# Changing an antibody against an S-layer homology domain

A methionine, followed directly by a proline, sits in a loop of the S-layer homology domain-containing protein from Anaerophilus nitritogenes. That loop and its neighboring helices formed the target site for an antibody Fv. All structures and effects on binding described here were computed, and however plausible, none was measured.

Target: SGRSATVFDPNGNITREEMATIIGKVLTQKGKEKANVNELERFSDKINIAPWADENVSLCVKEKIINGMPDNTLMPKQNANRAQGAVMLYKLYQSIQ

Starting design: VH: QVQLVQSGAEVKKPGSSVKVSCKASGGIDDKFFVSWVRQAPGQGLEWMGWIAFSELFTNYAQKFQGRVIITADESSNTAYMELNSLKSEDTAVYYCAKYSQPDSDDSSGNSYGVYDIWGQGTMVTVSS VL: DIVLTQTPLSLPVSLGDQASISCRSSQSVLQNNGYTSLHWYLQKPGQSPKLLIYKISERFSGVPDRFSGSGSGTDFTLKISRVEAEDLGVYFCSQQGLGGRLTFGAGTKLELK

In silico complex, binder last:
């Protein structure tokens, strides 16, 4: 389950795949069905997703929490800033309504 | 059809900032991306950066990193480009361009697009 | 970044001529997923760029069939079979690379002799 023991980065840094993992776990707790990892096939950088994040990143893609970039990448290792994180949380809220 | 309408021309002094707006007429979807591209008088096109509206994720050209801030307001379908610490060489027409998919994706779900709709341009003149 | 080199930079023509514009990339524009992001734009005087051709050879909606694109690897060509007055302006090739970065050729000015 990734870095569940150390959720907060003192510098406020969290990667997109880490955020997606947290969100994916909430989606699962709220009853969303697991996604097929085939959701990731269109992304040219899918190999960069940590194995522990695959299922939850796939779920976030299925639920349109993460939609990718113009070059068909997910940028899983990129840090999310506060505004980007807030958008992902807003989309989580919309998805579980 | 989506149209992009940009804010009006601006005259600025060196060292100041400019913020240009780009409003989309019509709905936006999960893959609504806007790039900013500028063109100095008599010169070619120079990409500045893009924003993904649905994720507020940005990517900037190295030349502008630290001076450009691209933002979006999804509720008003508007993107903004702010360029700080203006110099005379920043005199240019600034365009926004909308990313979209001119044809349907195949059954594999591939989502490739192109910047197909451009705003009318905003002339920014930097002079002392 | 990929560098796009257009030739010629200026192309004087008479109306009715065939025109041919070259764009060469510094490396392949073929992405791992098979997508090729080589596109062509026309910018008429005083106007914003307009998309003509995308994905090397696909005409954008409303573009007359006298425009055609071709090429592969690093060498690409835009052809106009019979130049009309409305075709005058500056033609840019472009590509979208890693990180969604756009690059443009320097442009080819199509103008009357």
């Amino acid at each position: 389950s990734g870095r569940s023991a150390t959720v907060f980065d003192p510098n406020g840094n969290i990667t997109r795949e880490e955020m997606a993992t947290i969100i994916g776990k909430v989606l699962t707790q709220k009853g969303k069905e697991k996604a097929n990892v085939n959701e990731l096939e269109r992304f040219s950088d899918k190999i960069n997703i940590a194995p522990w994040a695959d299922e939850n990143v796939s779920l976030c893609v299925k639920e349109k929490i993460i939609n990718g970039m113009p070059d068909n990448t997910l940028m899983p290792k990129q840090n999310a800033n506060r505004a980007q994180g807030a958008v992902m949380l807003y989309k989580l809220y919309q998805s579980i309504q | 059809q989506v149209q992009l309408v940009q804010s009006g021309a601006e005259v600025k002094k060196p060292g100041s900032s400019v913020k240009v707006s780009c409003k989309a007429s019509g709905g936006i979807d999960d893959k609504f991306f806007v790039s900013w591209v500028r063109q100095a008088p008599g010169q070619g096109l120079e990409w500045m950066g893009w924003i993904a509206f649905s994720e507020l994720f940005t990517n900037y050209a190295q030349k502008f990193q630290g001076r450009v801030i691209i933002t979006a307001d999804e509720s008003s379908n508007t993107a903004y480009m702010e360029l700080n610490s203006l110099k005379s060489e920043d005199t240019a027409v600034y365009y926004c361009a909308k990313y979209s998919q001119p044809d349907s994706d195949d059954s594999s779900g591939n989502s490739y697009g192109v910047y197909d709709i451009w705003g009318q341009g905003t002339m920014v003149t930097v002079s002392s | 970044d990929i560098v796009l080199t257009q030739t010629p930079l200026s192309l004087p023509v008479s109306l009715g001529d065939q025109a041919s514009i070259s764009c060469r990339s510094s490396q392949s524009v073929l992405q791992n997923n098979g997508y090729t992001s080589l596109h062509w734009y026309l910018q008429k005087p005083g106007q914003s760029p307009k998309l003509l051709i995308y994905k090397i050879s696909e005409r954008f909606s409303g573009v007359p069939d006298r425009f055609s694109g071709s090429g592969s690897g690093t060498d690409f060509t835009l052809k106009i079979s019979r130049v009309e007055a409305e075709d005058l302006g500056v033609y840019f090739c472009s590509q979208q690379g890693l990180g969604g970065r756009l690059t443009f050729g320097a442009g080819t000015k199509l103008e009357l002799k």

Each step tested one change against the reference, the best design up to that point. Numbering runs sequentially along each chain. Antibody residues are marked heavy or light, and all others belong to the target.

## Step 1. Heavy Phe33

Threonine in place of heavy Phe33, in CDR-H1, decreased predicted affinity. The phenyl ring had rested against target Met69 and Pro70, whereas the variant could not be placed with confidence. A short, branched side chain may have lacked the reach for this loop.

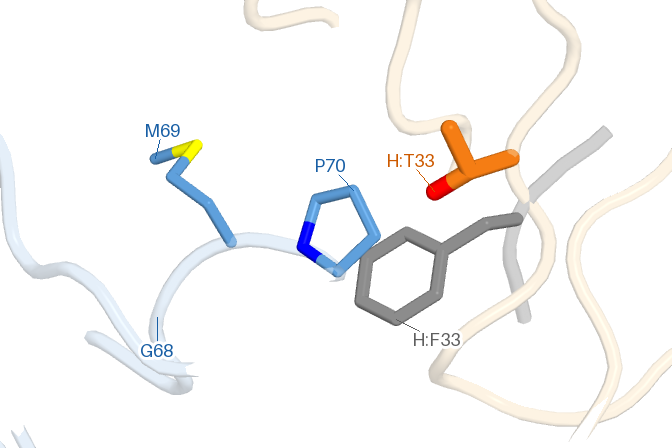
Heavy Phe33 (gray) and its threonine replacement (orange), with target Gly68, Met69 and Pro70 (blue). Dashes in these pictures mark polar contacts in a single prediction; some don't hold up in repeat predictions, and the text doesn't count them.

## Step 2. Heavy Leu56

Glycine in place of heavy Leu56, in CDR-H2, was expected to hurt. Leucine had lain against target Val87 while its backbone hydrogen-bonded to Gln84. No reliable pose emerged with glycine, which probably gave up nonpolar contact with the helix and loosened the antibody loop.

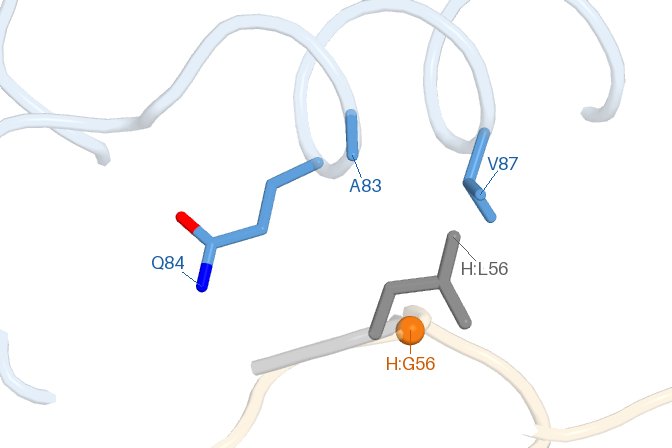
Glycine in place of heavy Leu56, near target Ala83, Gln84 and Val87.

## Step 3. Heavy Ser54

Glycine in place of heavy Ser54, also in CDR-H2, ranked about level with the reference and was not kept. The backbone hydrogen bond to target Lys91 survived, and heavy Asp30 gained contact with Lys64. The serine hydroxyl apparently contributed little in this design.

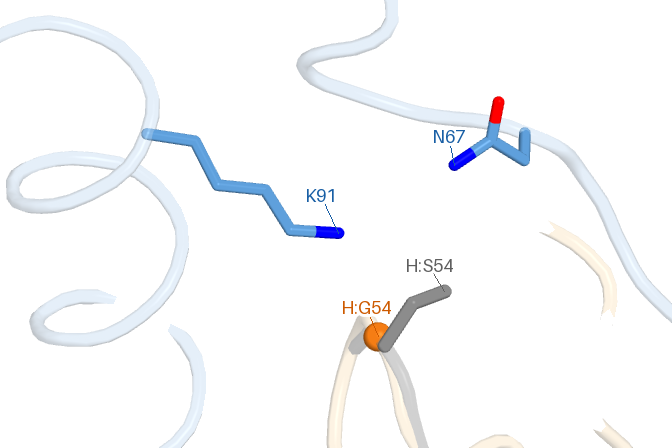
Glycine in place of heavy Ser54, with target Asn67 and Lys91.

## Step 4. Heavy Tyr112

With aspartate in place of heavy Tyr112, in CDR-H3, predicted affinity was essentially unchanged, and tyrosine stayed. Its ring had leaned on target Asn72, while aspartate made no consistent contact. That packing therefore seemed dispensable.

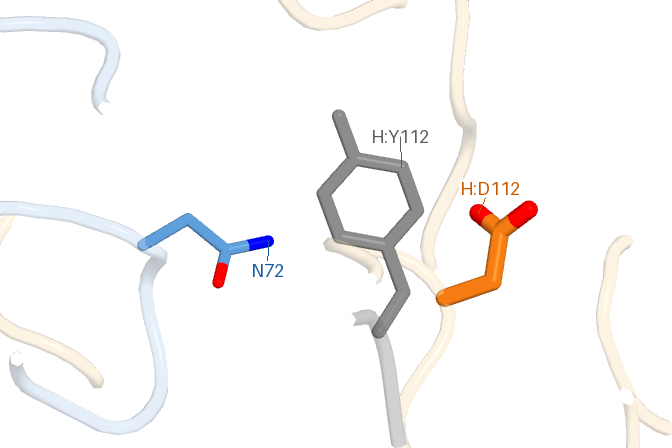
Aspartate in place of heavy Tyr112, beside target Asn72.

## Step 5. Heavy Asn110

Tryptophan in place of heavy Asn110, in CDR-H3, was computed to be neutral and was set aside. Asparagine had only grazed target Arg42, whereas the indole lay against both Glu41 and Arg42. Covering these charged, flexible side chains apparently brought no net benefit.

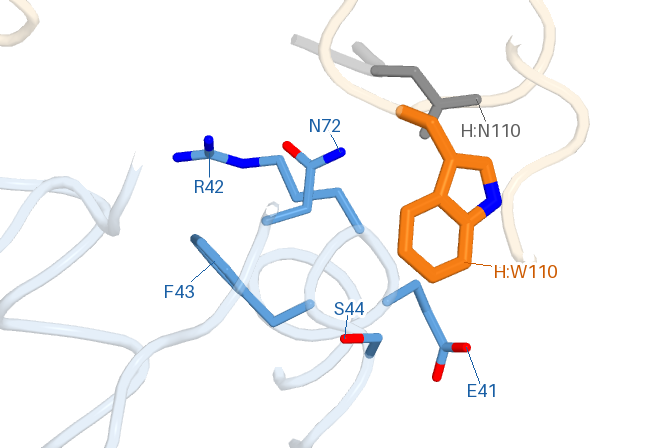
Tryptophan in place of heavy Asn110, with target Glu41, Arg42, Phe43, Ser44 and Asn72.

## Step 6. Heavy Glu55

Isoleucine in place of heavy Glu55, in CDR-H2, sharply decreased predicted affinity. Glutamate had formed a salt bridge with target Arg16 and hydrogen bonds to the backbone of Asn67 and Gly68. A hydrocarbon side chain can do neither, which likely explains why the variant had no dependable pose.

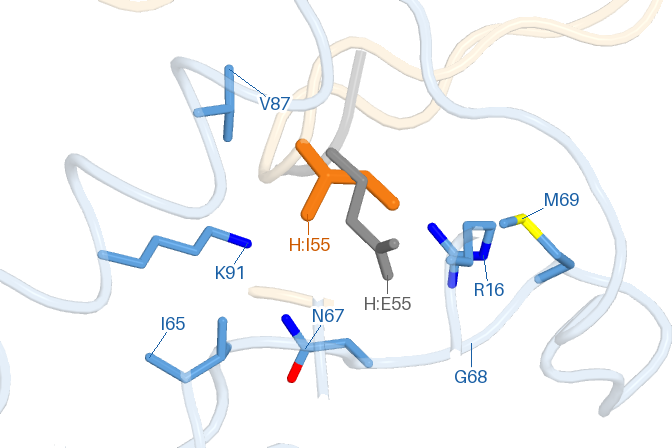
Isoleucine in place of heavy Glu55, overlaid on the earlier pose near target Arg16, Asn67 and Gly68.

## Step 7. Heavy Phe33

Proline in place of heavy Phe33 ranked lower. The pose became uncertain once the ring that had met target Met69 and Pro70 was gone. Like threonine, proline extends only a short way, and it may also have strained the CDR-H1 backbone.

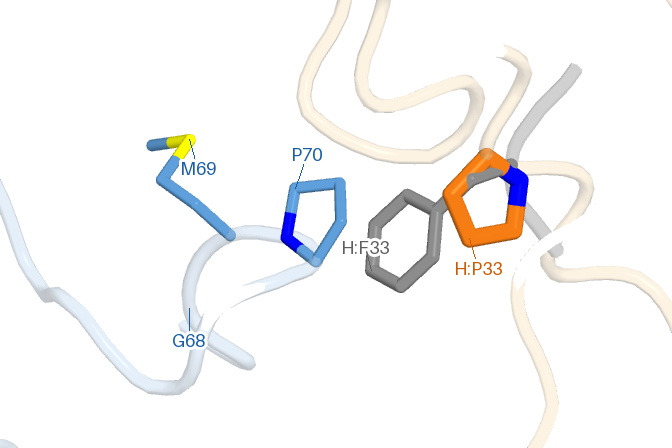
Proline in place of heavy Phe33, facing target Gly68, Met69 and Pro70.

## Step 8. Light Gly100

Lysine in place of light Gly100, in CDR-L3, was computed to be unfavorable. The glycine backbone had hydrogen-bonded to target Asp71. Although a positive charge might seem a natural partner for that aspartate, the variant found no convincing pose, perhaps for lack of room.

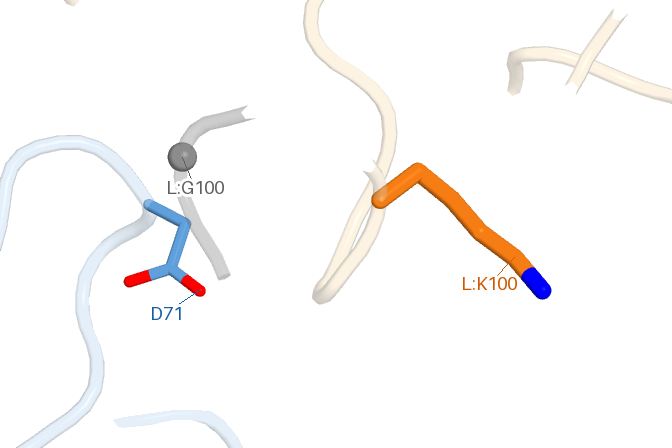
Lysine in place of light Gly100, overlaid on the earlier pose beside target Asp71.

## Step 9. Light Gly100

Aspartate in place of light Gly100 was expected to hurt. The pose was again unreliable, leaving the backbone bond to target Asp71 in doubt. Since both charges fared poorly, side-chain bulk or the loss of glycine's backbone freedom was a likelier cause than repulsion alone.

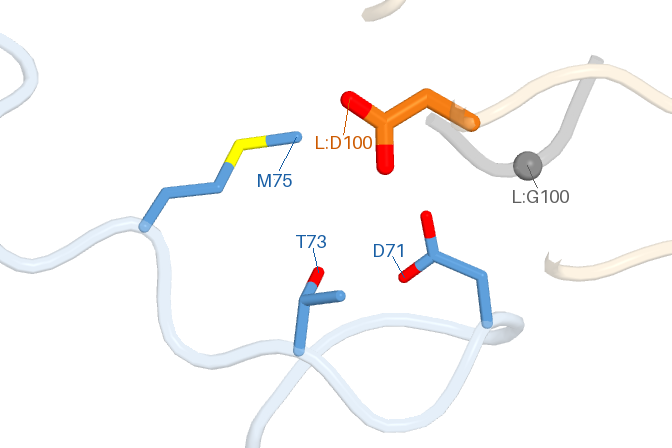
Aspartate in place of light Gly100, near target Asp71, Thr73 and Met75.

## Step 10. Heavy Phe57

Methionine in place of heavy Phe57, in CDR-H2, greatly increased predicted affinity, and this design became the reference. Phenylalanine had nestled among target Arg16, Met69, Met75, Gln78 and Gln84. Methionine kept these contacts except the one with Gln84, and heavy Glu55 now also packed against Met69. A flexible nonpolar chain may have fitted this hollow more comfortably than a rigid ring.

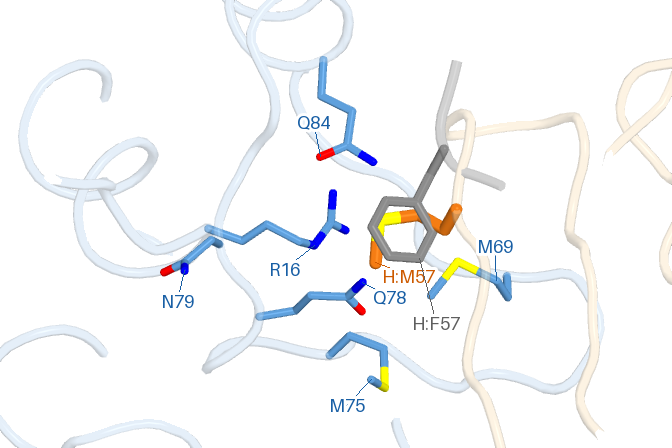
Methionine in place of heavy Phe57, among target Arg16, Met69, Met75, Gln78 and Gln84.

## Step 11. Heavy Ser54

Arginine in place of heavy Ser54 ranked below the new reference. Serine had by now only brushed target Gly68, and arginine restored the backbone hydrogen bond to Lys91. The contacts did not explain the decline, though a bulky cation near that lysine may have been costly where glycine was tolerated.

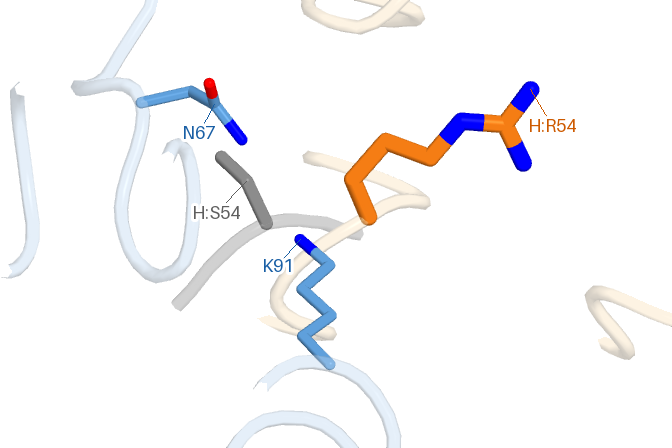
Arginine in place of heavy Ser54, with the old binder overlaid on the new pose near target Asn67 and Lys91.

## Step 12. Heavy Asn110

Tryptophan in place of heavy Asn110, now alongside heavy Met57, decreased predicted affinity. The indole turned a glancing contact with target Arg42 into packing, but did not engage Glu41 as it had in step 5. The contacts gave no clear cause, yet the same change had evidently behaved differently in a different reference.

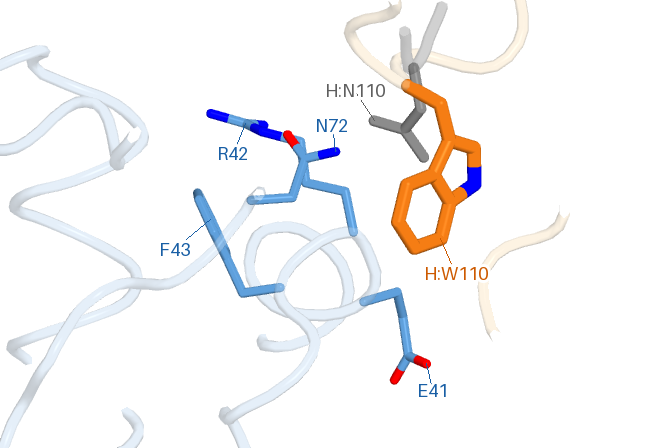
Tryptophan in place of heavy Asn110, near target Glu41, Arg42, Phe43 and Asn72.

## Step 13. Light Gly99

Valine in place of light Gly99, in CDR-L3, was computed to be strongly unfavorable. Glycine had skimmed target Thr73 and Met75, while valine only just reached Asp71, and heavy Glu55 lost its packing against Met69. That loss on the other chain suggested that the branched residue had shifted the wider interface.

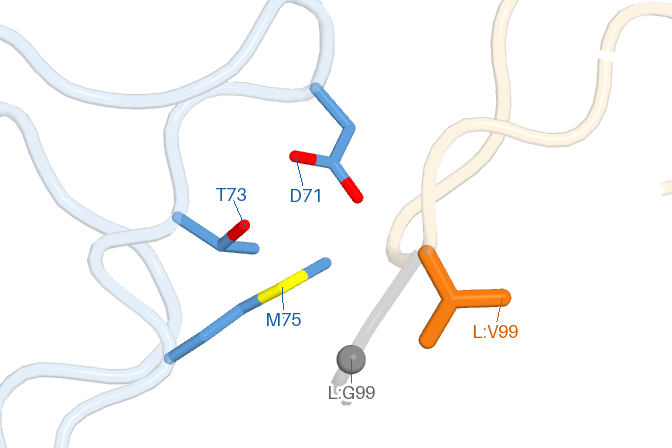
Valine in place of light Gly99, with target Asp71, Thr73 and Met75.

## Step 14. Light Gly100

Tryptophan in place of light Gly100 ranked far lower. Glycine had made only faint contact with target Asp71 and Thr73, but the variant yielded no trustworthy pose. Such light contact evidently did not mean that the loop could accept a large ring.

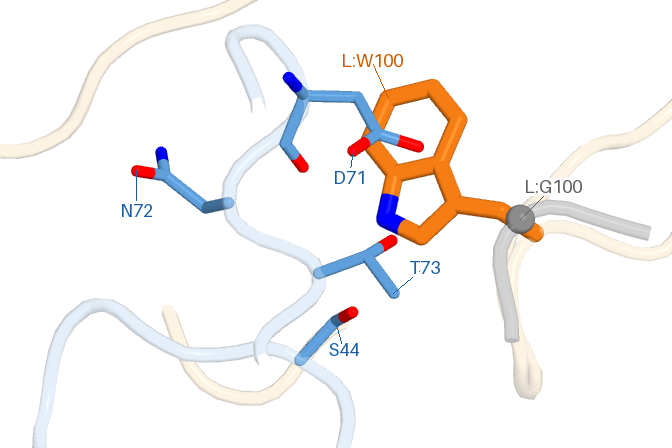
Tryptophan in place of light Gly100, overlaid on the earlier pose near target Ser44, Asp71, Asn72 and Thr73.

## Step 15. Light Gly100

Histidine in place of light Gly100 was expected to hurt. It still grazed target Asp71 but no longer Thr73. Light Gln31 gained a hydrogen bond to Asn72 and light Leu98 met Ser44, while heavy Glu55 lost its bond to the Gly68 backbone. Accommodating a side chain here seemed to disturb contacts well beyond CDR-L3.

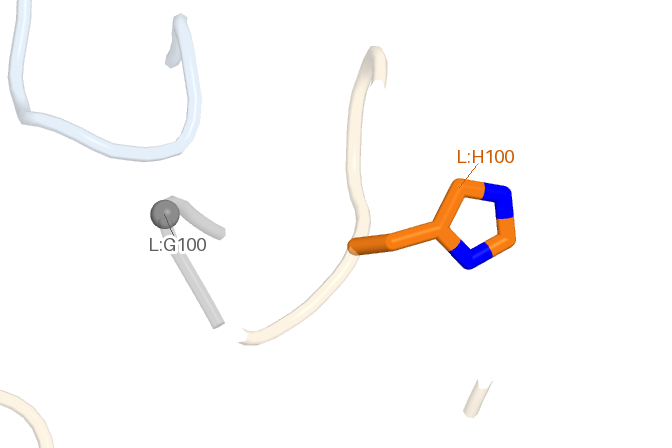
Histidine in place of light Gly100, with the old binder overlaid on the new pose and no target residue near enough to draw.

## Step 16. Light Gln96

Predicted affinity decreased with tyrosine in place of light Gln96, in CDR-L3. Glutamine had both hydrogen-bonded to and packed against target Asp71. Tyrosine merely brushed Pro70, and heavy Tyr99 lost its packing on that proline. The ring probably could not reproduce the amide's geometry and unsettled its neighbor.

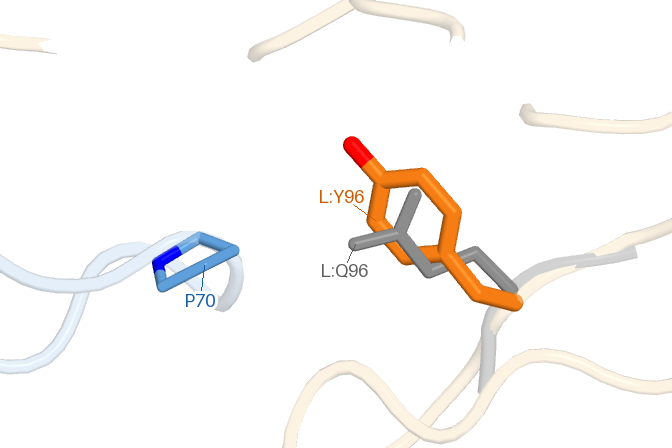
Tyrosine in place of light Gln96, with the old binder overlaid on the new pose beside target Pro70.

## Step 17. Heavy Phe33

Glutamine in place of heavy Phe33 increased predicted affinity and was carried forward. Phenylalanine had packed against target Met69, Pro70 and Asp71. Glutamine gave up Met69, kept the others, and hydrogen-bonded to both the side chain and backbone of Asp71. Heavy Ser54 gained a bond to the Gly68 backbone and light Asn32 met Ile47, although heavy Glu55 no longer packed on Met69. Unlike threonine and proline, tested in the starting design, glutamine combined reach with a polar tip, which plausibly suited the aspartate.

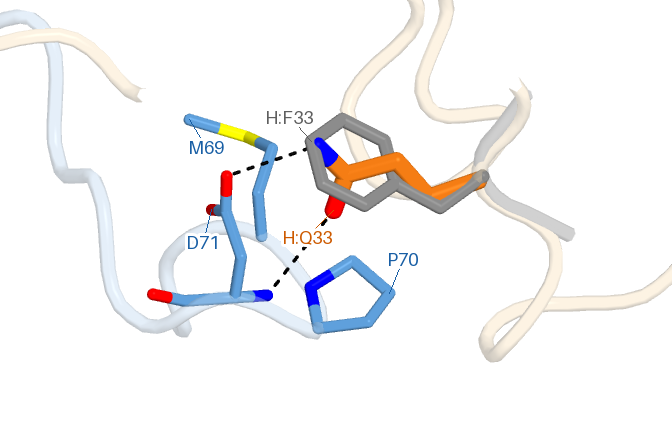
Glutamine in place of heavy Phe33, with target Met69, Pro70 and Asp71.

## What the predictions favor

The best design carried heavy Met57 and heavy Gln33. It ranked far higher than the start, though its predicted interface was only moderately confident.

Final design: VH: QVQLVQSGAEVKKPGSSVKVSCKASGGIDDKFQVSWVRQAPGQGLEWMGWIAFSELMTNYAQKFQGRVIITADESSNTAYMELNSLKSEDTAVYYCAKYSQPDSDDSSGNSYGVYDIWGQGTMVTVSS VL: DIVLTQTPLSLPVSLGDQASISCRSSQSVLQNNGYTSLHWYLQKPGQSPKLLIYKISERFSGVPDRFSGSGSGTDFTLKISRVEAEDLGVYFCSQQGLGGRLTFGAGTKLELK

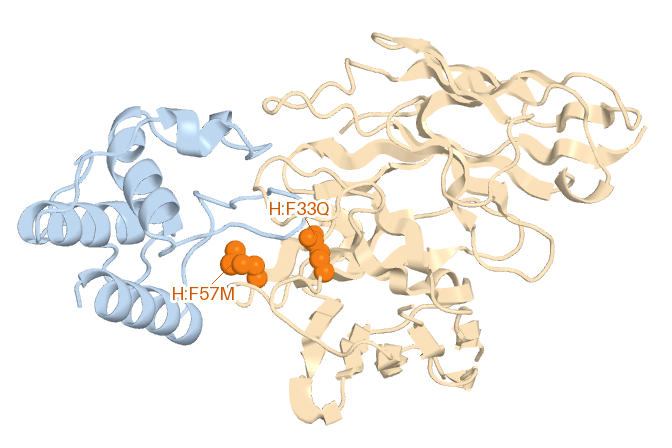
The final complex, with the target pale blue, the binder pale orange and the changed side chains as orange spheres.

Along CDR-H2, the predictions favored glutamate at heavy 55 to pair with target Arg16 and the Asn67–Gly68 backbone, leucine at heavy 56 against the helix bearing Ala83 and Gln84, and flexible, nonpolar methionine at heavy 57 beside Met69 and Met75. Around target Pro70 and Asp71, they favored glutamine at heavy 33 and light 96, each offering an amide to the aspartate, with glycines kept at light 99 and 100.

They disfavored short side chains at heavy 33, an uncharged hydrocarbon at heavy 55, glycine at heavy 56, a ring at light 96, and every replacement tried for the two CDR-L3 glycines. Heavy 54 was best left small, tryptophan at heavy 110 offered no predicted gain, and the ring at heavy 112 appeared optional.